The target was a D-xylose 1-dehydrogenase from Alphaproteobacteria.

Target sequence: MPNGRLEGKRALVTGAAGGLGAAIAARFVADGARVLLGDVDRARGEQLARDLGDRTVFVTLDVAAPPAWNKAMEIAATAWGGLDVLVNNAALASPIVPIEQRDPADWDRMMAINLGGPFLGARAALPVFRAGGGGVIVNVSSVAGLGQSGIMDPAYACSKAGLTMLTRIIAAQHARDGVRCNSVHPGPIDTPLARATYADTETLAQRLSRIPAGRFAQVEEVVAAIVYLASEESAYVTGVALGVDGGALVQ

The starting design was a 66-residue, three-helix minibinder: MSFEDLNEKDQEKHVYAAKEAIKAGDAGDKNVSQKLMDTLRELLPDRPESDLEAVYQEIAQTFFNN

Predicted starting complex, target first:
Amino acid sequence: MPNGRLEGKRALVTGAAGGLGAAIAARFVADGARVLLGDVDRARGEQLARDLGDRTVFVTLDVAAPPAWNKAMEIAATAWGGLDVLVNNAALASPIVPIEQRDPADWDRMMAINLGGPFLGARAALPVFRAGGGGVIVNVSSVAGLGQSGIMDPAYACSKAGLTMLTRIIAAQHARDGVRCNSVHPGPIDTPLARATYADTETLAQRLSRIPAGRFAQVEEVVAAIVYLASEESAYVTGVALGVDGGALVQ
Amino acid sequence: MSFEDLNEKDQEKHVYAAKEAIKAGDAGDKNVSQKLMDTLRELLPDRPESDLEAVYQEIAQTFFNN
Repeated sequence: MPNGRLEGKRALVTGAAGGLGAAIAARFVADGARVLLGDVDRARGEQLARDLGDRTVFVTLDVAAPPAWNKAMEIAATAWGGLDVLVNNAALASPIVPIEQRDPADWDRMMAINLGGPFLGARAALPVFRAGGGGVIVNVSSVAGLGQSGIMDPAYACSKAGLTMLTRIIAAQHARDGVRCNSVHPGPIDTPLARATYADTETLAQRLSRIPAGRFAQVEEVVAAIVYLASEESAYVTGVALGVDGGALVQ
Repeated sequence: MSFEDLNEKDQEKHVYAAKEAIKAGDAGDKNVSQKLMDTLRELLPDRPESDLEAVYQEIAQTFFNN
């Protein structure tokens, strides 16, 4: 078999037990990486590790909890001697809530997970990256993190916008350590739930009219952007916010 | 938990909840989040809260993050 684009890389993916995170982990393994699967859902995460095989290890990881990050770094060190890639994918989302009705505790939790988590992850991973001569952080944000217009949940949007700035800060501060840090900003993804929900509604046409490409992304298209940013093919790319949105943000 | 893991009957409930949330958002309802959770509690009364939260998050991430 030819070597994959991530051959020999040691990666941690958060939010790995399902959805986009599981797709990232599976593709990383297919491309030759070893993957530490971080999630709070032990049952799903352990099953995914069994399905993906012996290149994966599951760790229970609440990204808002500093001790969980310490444990994840210990596991990477023990199993593989270090870490090369961190993908910050764990996030909470919310349908629309007007700002005056936004429960402050829900606000705090979304900020802690969506922005605090990547901060704690970088804080934990940077010493490991320096000891190994470099590393890569990919932050999974959203078109909301680049100021998408329209009505958005305020906690979600602010947390993803903060992640855009955190990405730039880490990139600038640690480029001389051999560390790159970039964000991806997906638009809507064509999942089985989306297909089932839109199967016979004119709502689909309305949603698609907001996207110049005229379609939702396939999950593999978002994953491909993350693979590029995680790989040596993007060795000179750092601090960027990469839209994967079919042109939605430039219209 | 994941939509793909649900039996057909629960998948139909999941889709129904998603359609109601989308309809509420399109109608300009101010708190779609609460309406979605209330709908899920009615549709899935025998599921633990963590299952409802997982379904809520899948709907939110699919239809309300972009």

The target site comprised the A91–P98 loop, a largely nonpolar stretch from P192 to Y198, and a region around S142, D153, Y156 and P188, with positive charges at R44 and R207. Each step made a substitution in the best design so far, called the template. All structures, gains, losses and ties were computed, not measured.

## Step 1: K30S

Adding K30S was predicted to leave binding about the same. Both lysine and serine at this binder loop position lay against target P98, suggesting that the long, charged side chain was dispensable. Hydrogen bonds from binder residues 31–33 to target I96 and Q101 disappeared at no evident cost. The template kept K30.

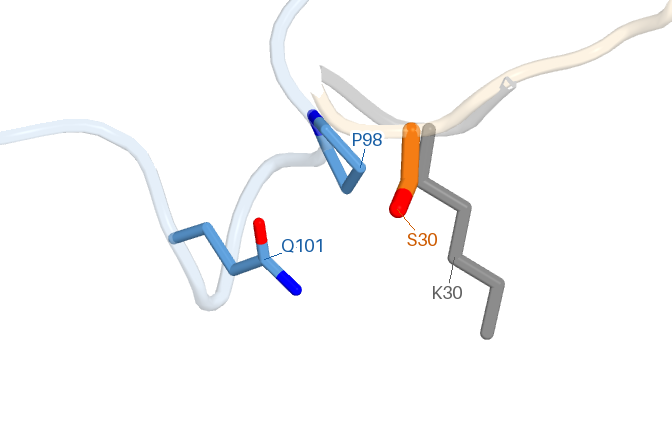
K30S beside target P98 and Q101, with the old side chain gray, the new one orange and target residues blue. Dashes in these pictures mark polar contacts in a single prediction; a bond that most other predictions lack is treated as absent in the text.

## Step 2: D46E

Predicted binding after D46E was better than the template's. Neither acid made steady contact with the target from this loop, so any effect was probably indirect. Elsewhere, the backbone of binder F63 gained a hydrogen bond to target R207, as did binder N65 to the backbone of target D153, while binder I22, N31 and V32 lost contacts. D46E was carried forward.

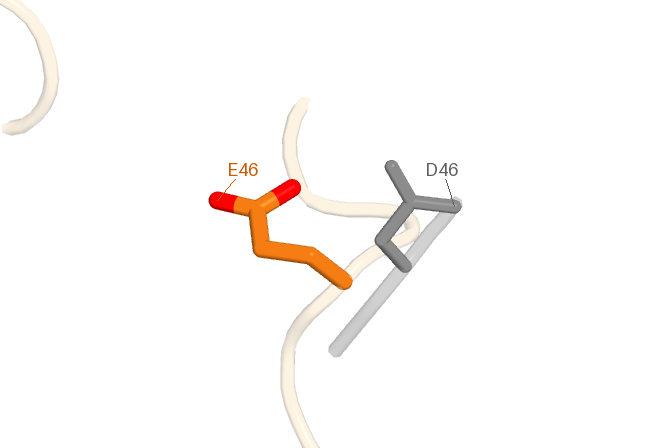
D46E, with no target residue near enough to show.

## Step 3: F3M

For F3M, predicted binding stood level with the template. In the binder's N-terminal loop, methionine covered target P192, L193 and A196 as phenylalanine had. A flexible hydrophobic chain apparently served this patch as well as a ring. F3 stayed.

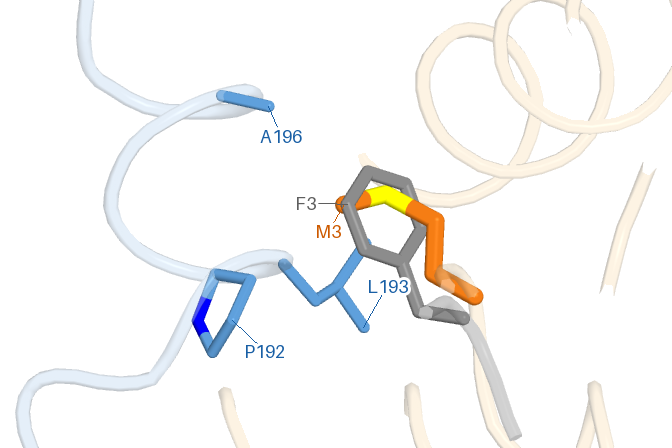
F3M with target P192, L193 and A196.

## Step 4: S33M

The binder bearing S33M performed like the template in the predictions. Serine, near the start of binder helix 2, touched target P95, and methionine also reached V97. Binder Q61 lost its hydrogen bond to the backbone of target A91, which may have offset the added packing. S33M was not adopted.

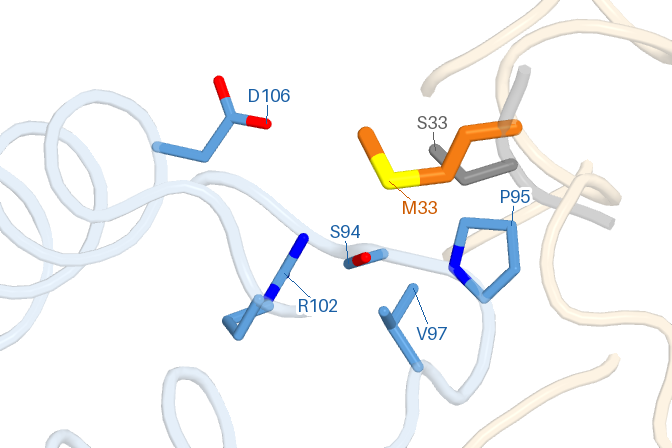
S33M with target S94, P95, V97, R102 and D106.

## Step 5: N65Q

Adding N65Q was predicted to weaken binding. In the binder's C-terminal tail, asparagine hydrogen-bonded to the backbones of target S94 and D153 and rested against M152 and Y156. Glutamine gained a hydrogen bond to Y156 but gave up those to S94 and D153, along with the M152 contact. Its extra methylene probably moved the amide out of register. N65 stayed.

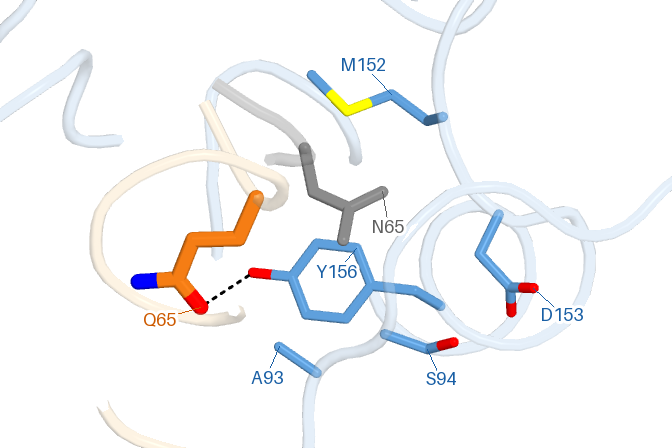
N65Q among target A93, S94, M152, D153 and Y156.

## Step 6: F3I

Computed binding after F3I was worse than the template's. Isoleucine retained contact with target L193 but lost P192 and A196, and binder N65 lost its bond to target D153. Since methionine had been tolerated, the shorter, β-branched side chain probably lacked the reach to span the patch. F3 was retained.

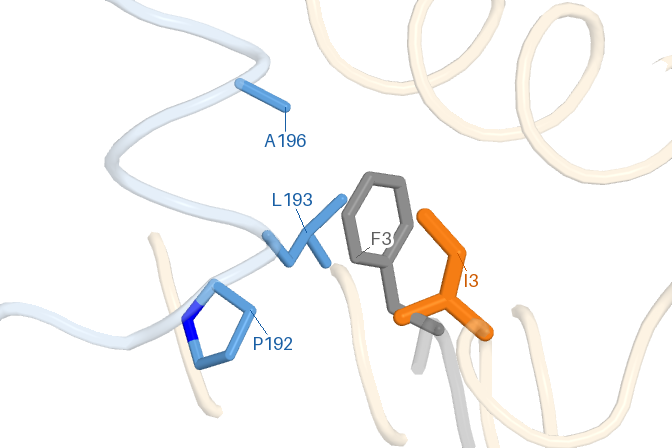
F3I with target P192, L193 and A196.

## Step 7: I59Y

For I59Y, predicted binding stood far below the template. Isoleucine in binder helix 3 only grazed target L193. The tyrosine variant could not be placed reliably on the target, so there were no new contacts to compare. A bulky ring may have crowded the interface or disturbed the binder's fold. I59 stayed.

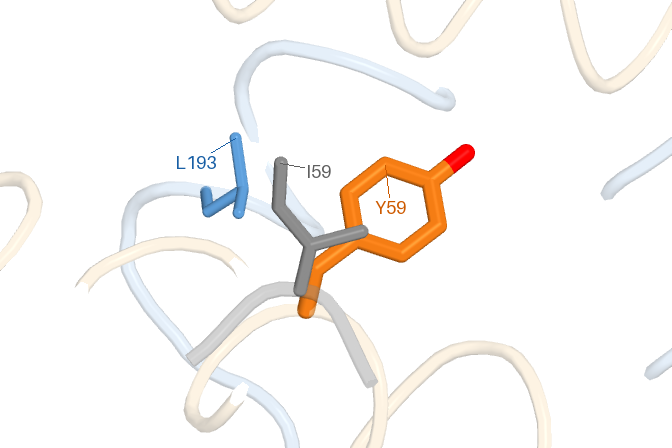
I59Y near target L193.

## Step 8: M1D

The binder bearing M1D was predicted to perform like the template. Its N-terminal methionine had brushed target D41 and R44, whereas aspartate found no lasting partner. Binder I22, N31 and L36 gained packing while D5, F63 and N65 lost polar contacts, changes that may have balanced out. The template was unchanged.

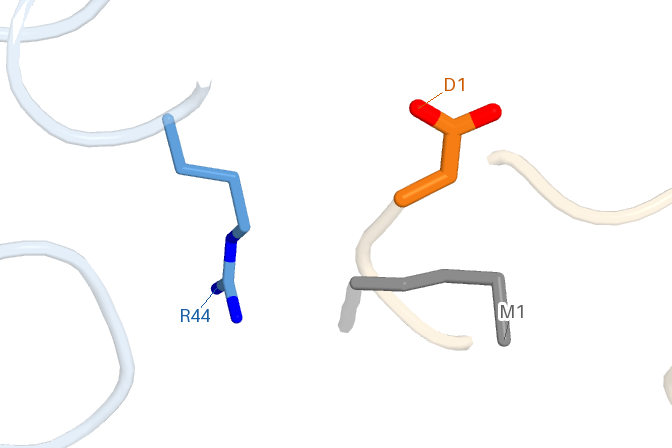
M1D near target R44.

## Step 9: S33P

Adding S33P was predicted to tighten binding. Proline kept serine's contact with target P95 and added V97, although the salt bridge from binder D5 to target R44 was lost. Methionine had reached V97 without benefit, so that contact alone seemed insufficient. Proline often suits the first turn of a helix and may have steadied helix 2 against the target loop. S33P joined D46E in the template.

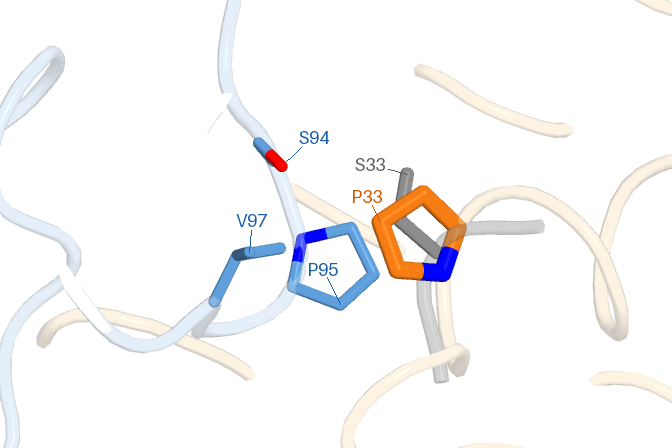
S33P with target S94, P95 and V97.

## Step 10: E42K

Predicted binding after E42K was on par with the template's. Neither residue at this helix 2 position engaged the target steadily, which probably made the charge reversal harmless. Contacts from binder D5 to target R44 and binder H14 to target L193 returned without a net gain. E42 stayed.

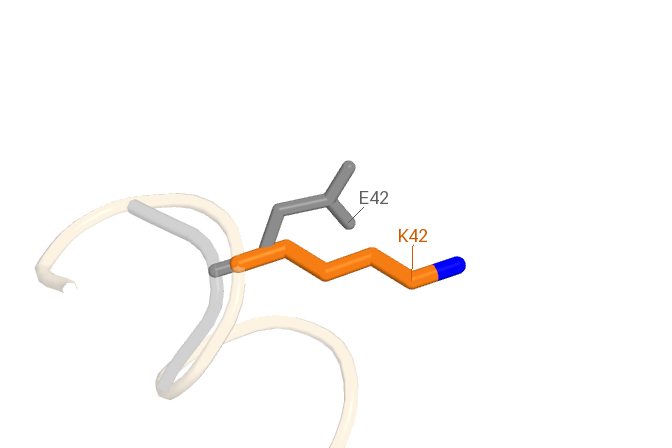
E42K, with no target residue within drawing range.

## Step 11: T62D

For T62D, computed binding fell far short of the template. Threonine in binder helix 3 sat against target A194, whereas aspartate contacted and hydrogen-bonded to T191. Binder K30 gained a salt bridge to target E100, and binder N65 exchanged its bond to target D153 for a backbone bond to S142. The new polar contacts probably could not repay the cost of placing a charge against a largely nonpolar surface. T62 was retained.

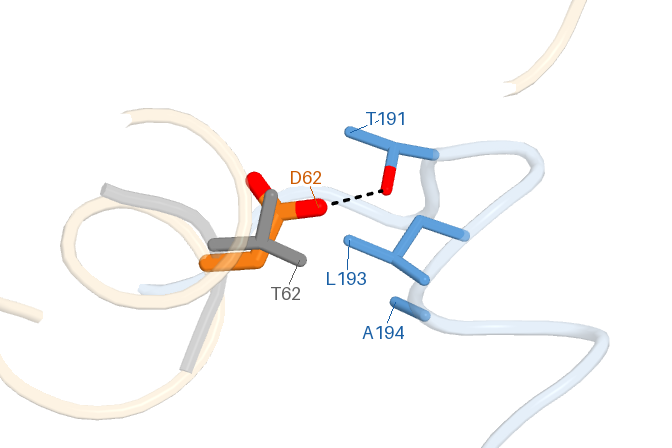
T62D with target T191, L193 and A194.

## Step 12: N66R

The binder bearing N66R underperformed the template in the predictions. Its C-terminal asparagine lay against target P188, and arginine touched G187 as well. The contacts did not explain the decline, though a large, charged group may have been hard to accommodate there. N66 stayed.

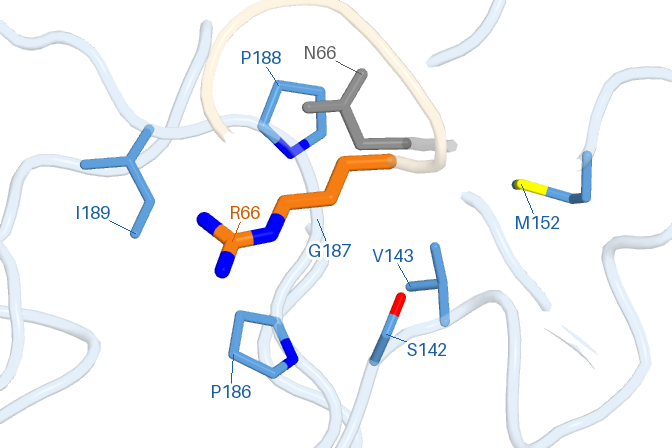
N66R among target residues including S142, M152, G187 and P188.

## Step 13: R47K

Adding R47K was expected to make little difference to binding. The substitution preserved the positive charge in a binder loop where neither side chain had a steady target partner. It was not carried forward.

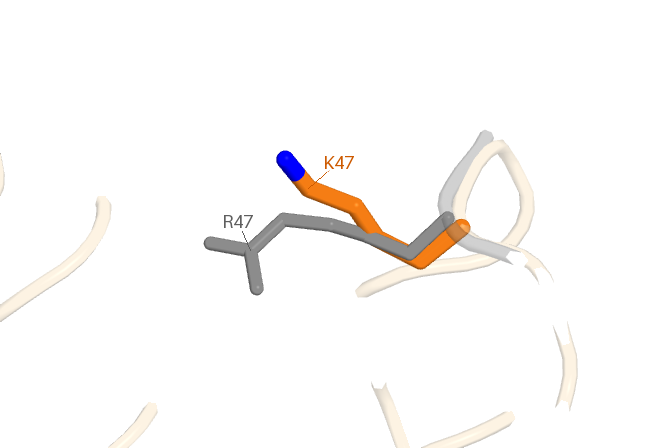
R47K, with no target residue close enough to appear.

## Step 14: K30S

Modelled binding after K30S, now alongside D46E and S33P, was on par with the template's. Serine touched target P98 and Q101 just as lysine did, again suggesting that this loop position needed neither length nor charge. K30 stayed.

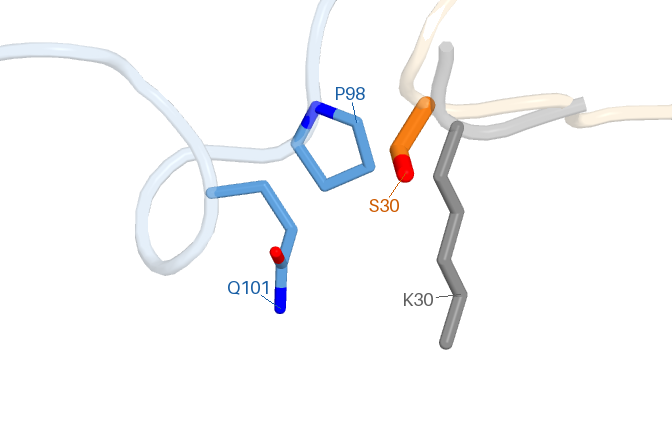
K30S with target P98 and Q101.

## Step 15: F63W

For F63W, predicted binding ranked far below the template. Phenylalanine in binder helix 3 nestled among target L193, A194, T197 and Y198. Tryptophan lost L193 and extended to R207 and F216, while binder N65 lost its bond to target D153 and binder N66 gained contacts. The larger ring probably fitted poorly and shifted the neighbouring tail. F63 was retained.

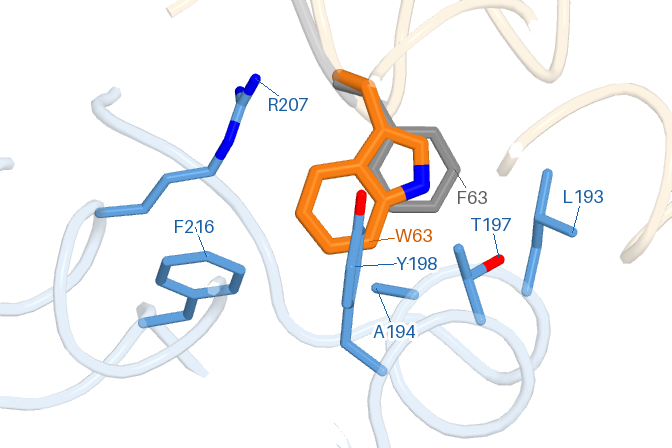
F63W among target L193, A194, T197, Y198, R207 and F216.

## Step 16: N65I

The binder bearing N65I was predicted to underperform the template. Isoleucine still lay against target Y156 and its backbone bonded to S142, but its side chain could not hydrogen-bond to the backbones of S94 and D153. Glutamine had lost the same bonds, suggesting that both the length and the amide of asparagine mattered. N65 stayed.

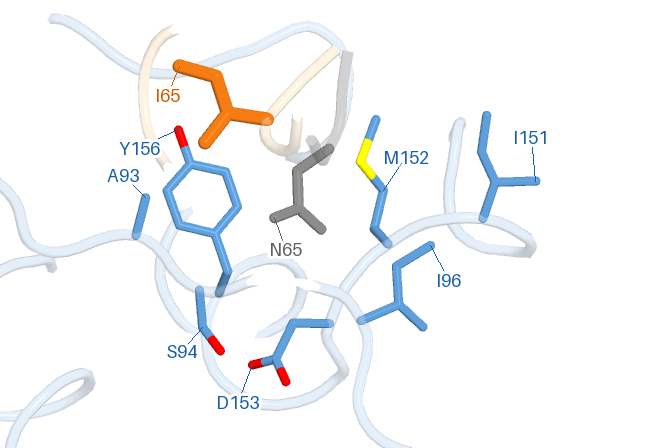
N65I among target residues including S94, M152, D153 and Y156.

## Step 17: E4F

Adding E4F was predicted to make binding weaker. Glutamate in the binder's N-terminal loop skimmed target P192, whereas phenylalanine made no steady contact, and binder D5 regained its salt bridge to target R44. These changes explained little, though an exposed hydrophobic ring may have been unfavorable. E4 was retained.

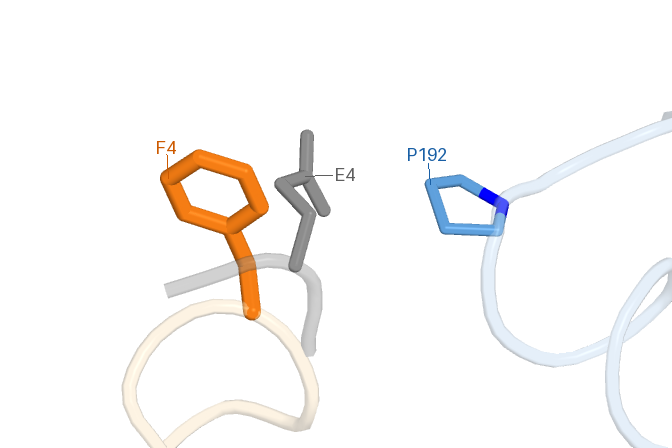
E4F near target P192.

## Step 18: V55L

Predicted binding after V55L was better than the template's. Neither residue at this helix 3 position touched the target steadily, but binder D5 regained its salt bridge to target R44 and binder H14 its contact with target L193. The same contacts had returned with E42K without benefit, so leucine may instead have helped through its greater helix propensity or better packing within the binder. V55L was carried forward.

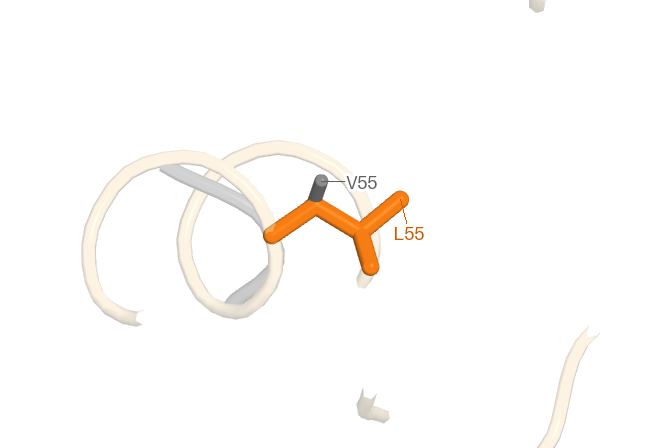
V55L, with no target residue near enough to draw.

## The final design

The best design combined S33P, D46E and V55L. Its predicted binding was far better than that of the starting design, and its interface was modelled with confidence.

Final sequence: MSFEDLNEKDQEKHVYAAKEAIKAGDAGDKNVPQKLMDTLRELLPERPESDLEALYQEIAQTFFNN

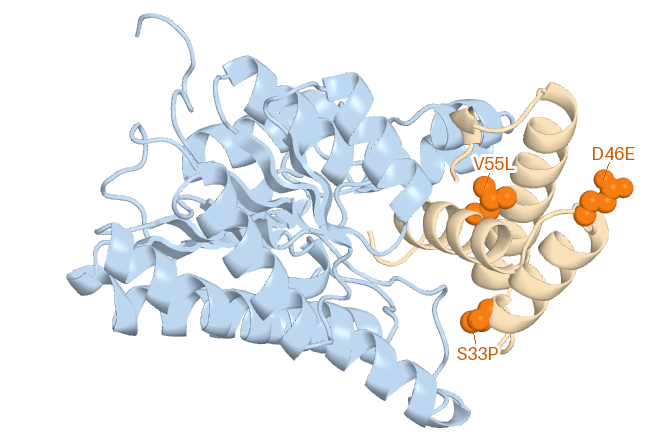
The final complex, with the target pale blue, the binder pale orange and the side chains changed by S33P, D46E and V55L as orange spheres.

## What the target wanted from a binder

Binder helix 3 and the tail carried much of the modelled interface. Binder Y56, Q57, A60, Q61 and F64 lined the target's A91–P95 segment, with the glutamines bonding to its backbone, while binder D5 and D26 paired with target R44 and R207. None of these positions was varied.

Against target P192–Y198, the predictions favored uncharged binder side chains of fitting size: phenylalanine at 63, threonine at 62, isoleucine at 59, and phenylalanine or methionine at 3. They also favored asparagine at 65 for bonding to the target backbone, and proline at 33 against target P95 and V97. Binder E46 and L55 appeared to help indirectly, and positions 1, 30, 42 and 47 tolerated the substitutions tried.

The predictions argued most strongly against added bulk at 59 or 63 and a negative charge at 62. They also disfavored glutamine or isoleucine at 65, isoleucine at 3, phenylalanine at 4 and arginine at 66.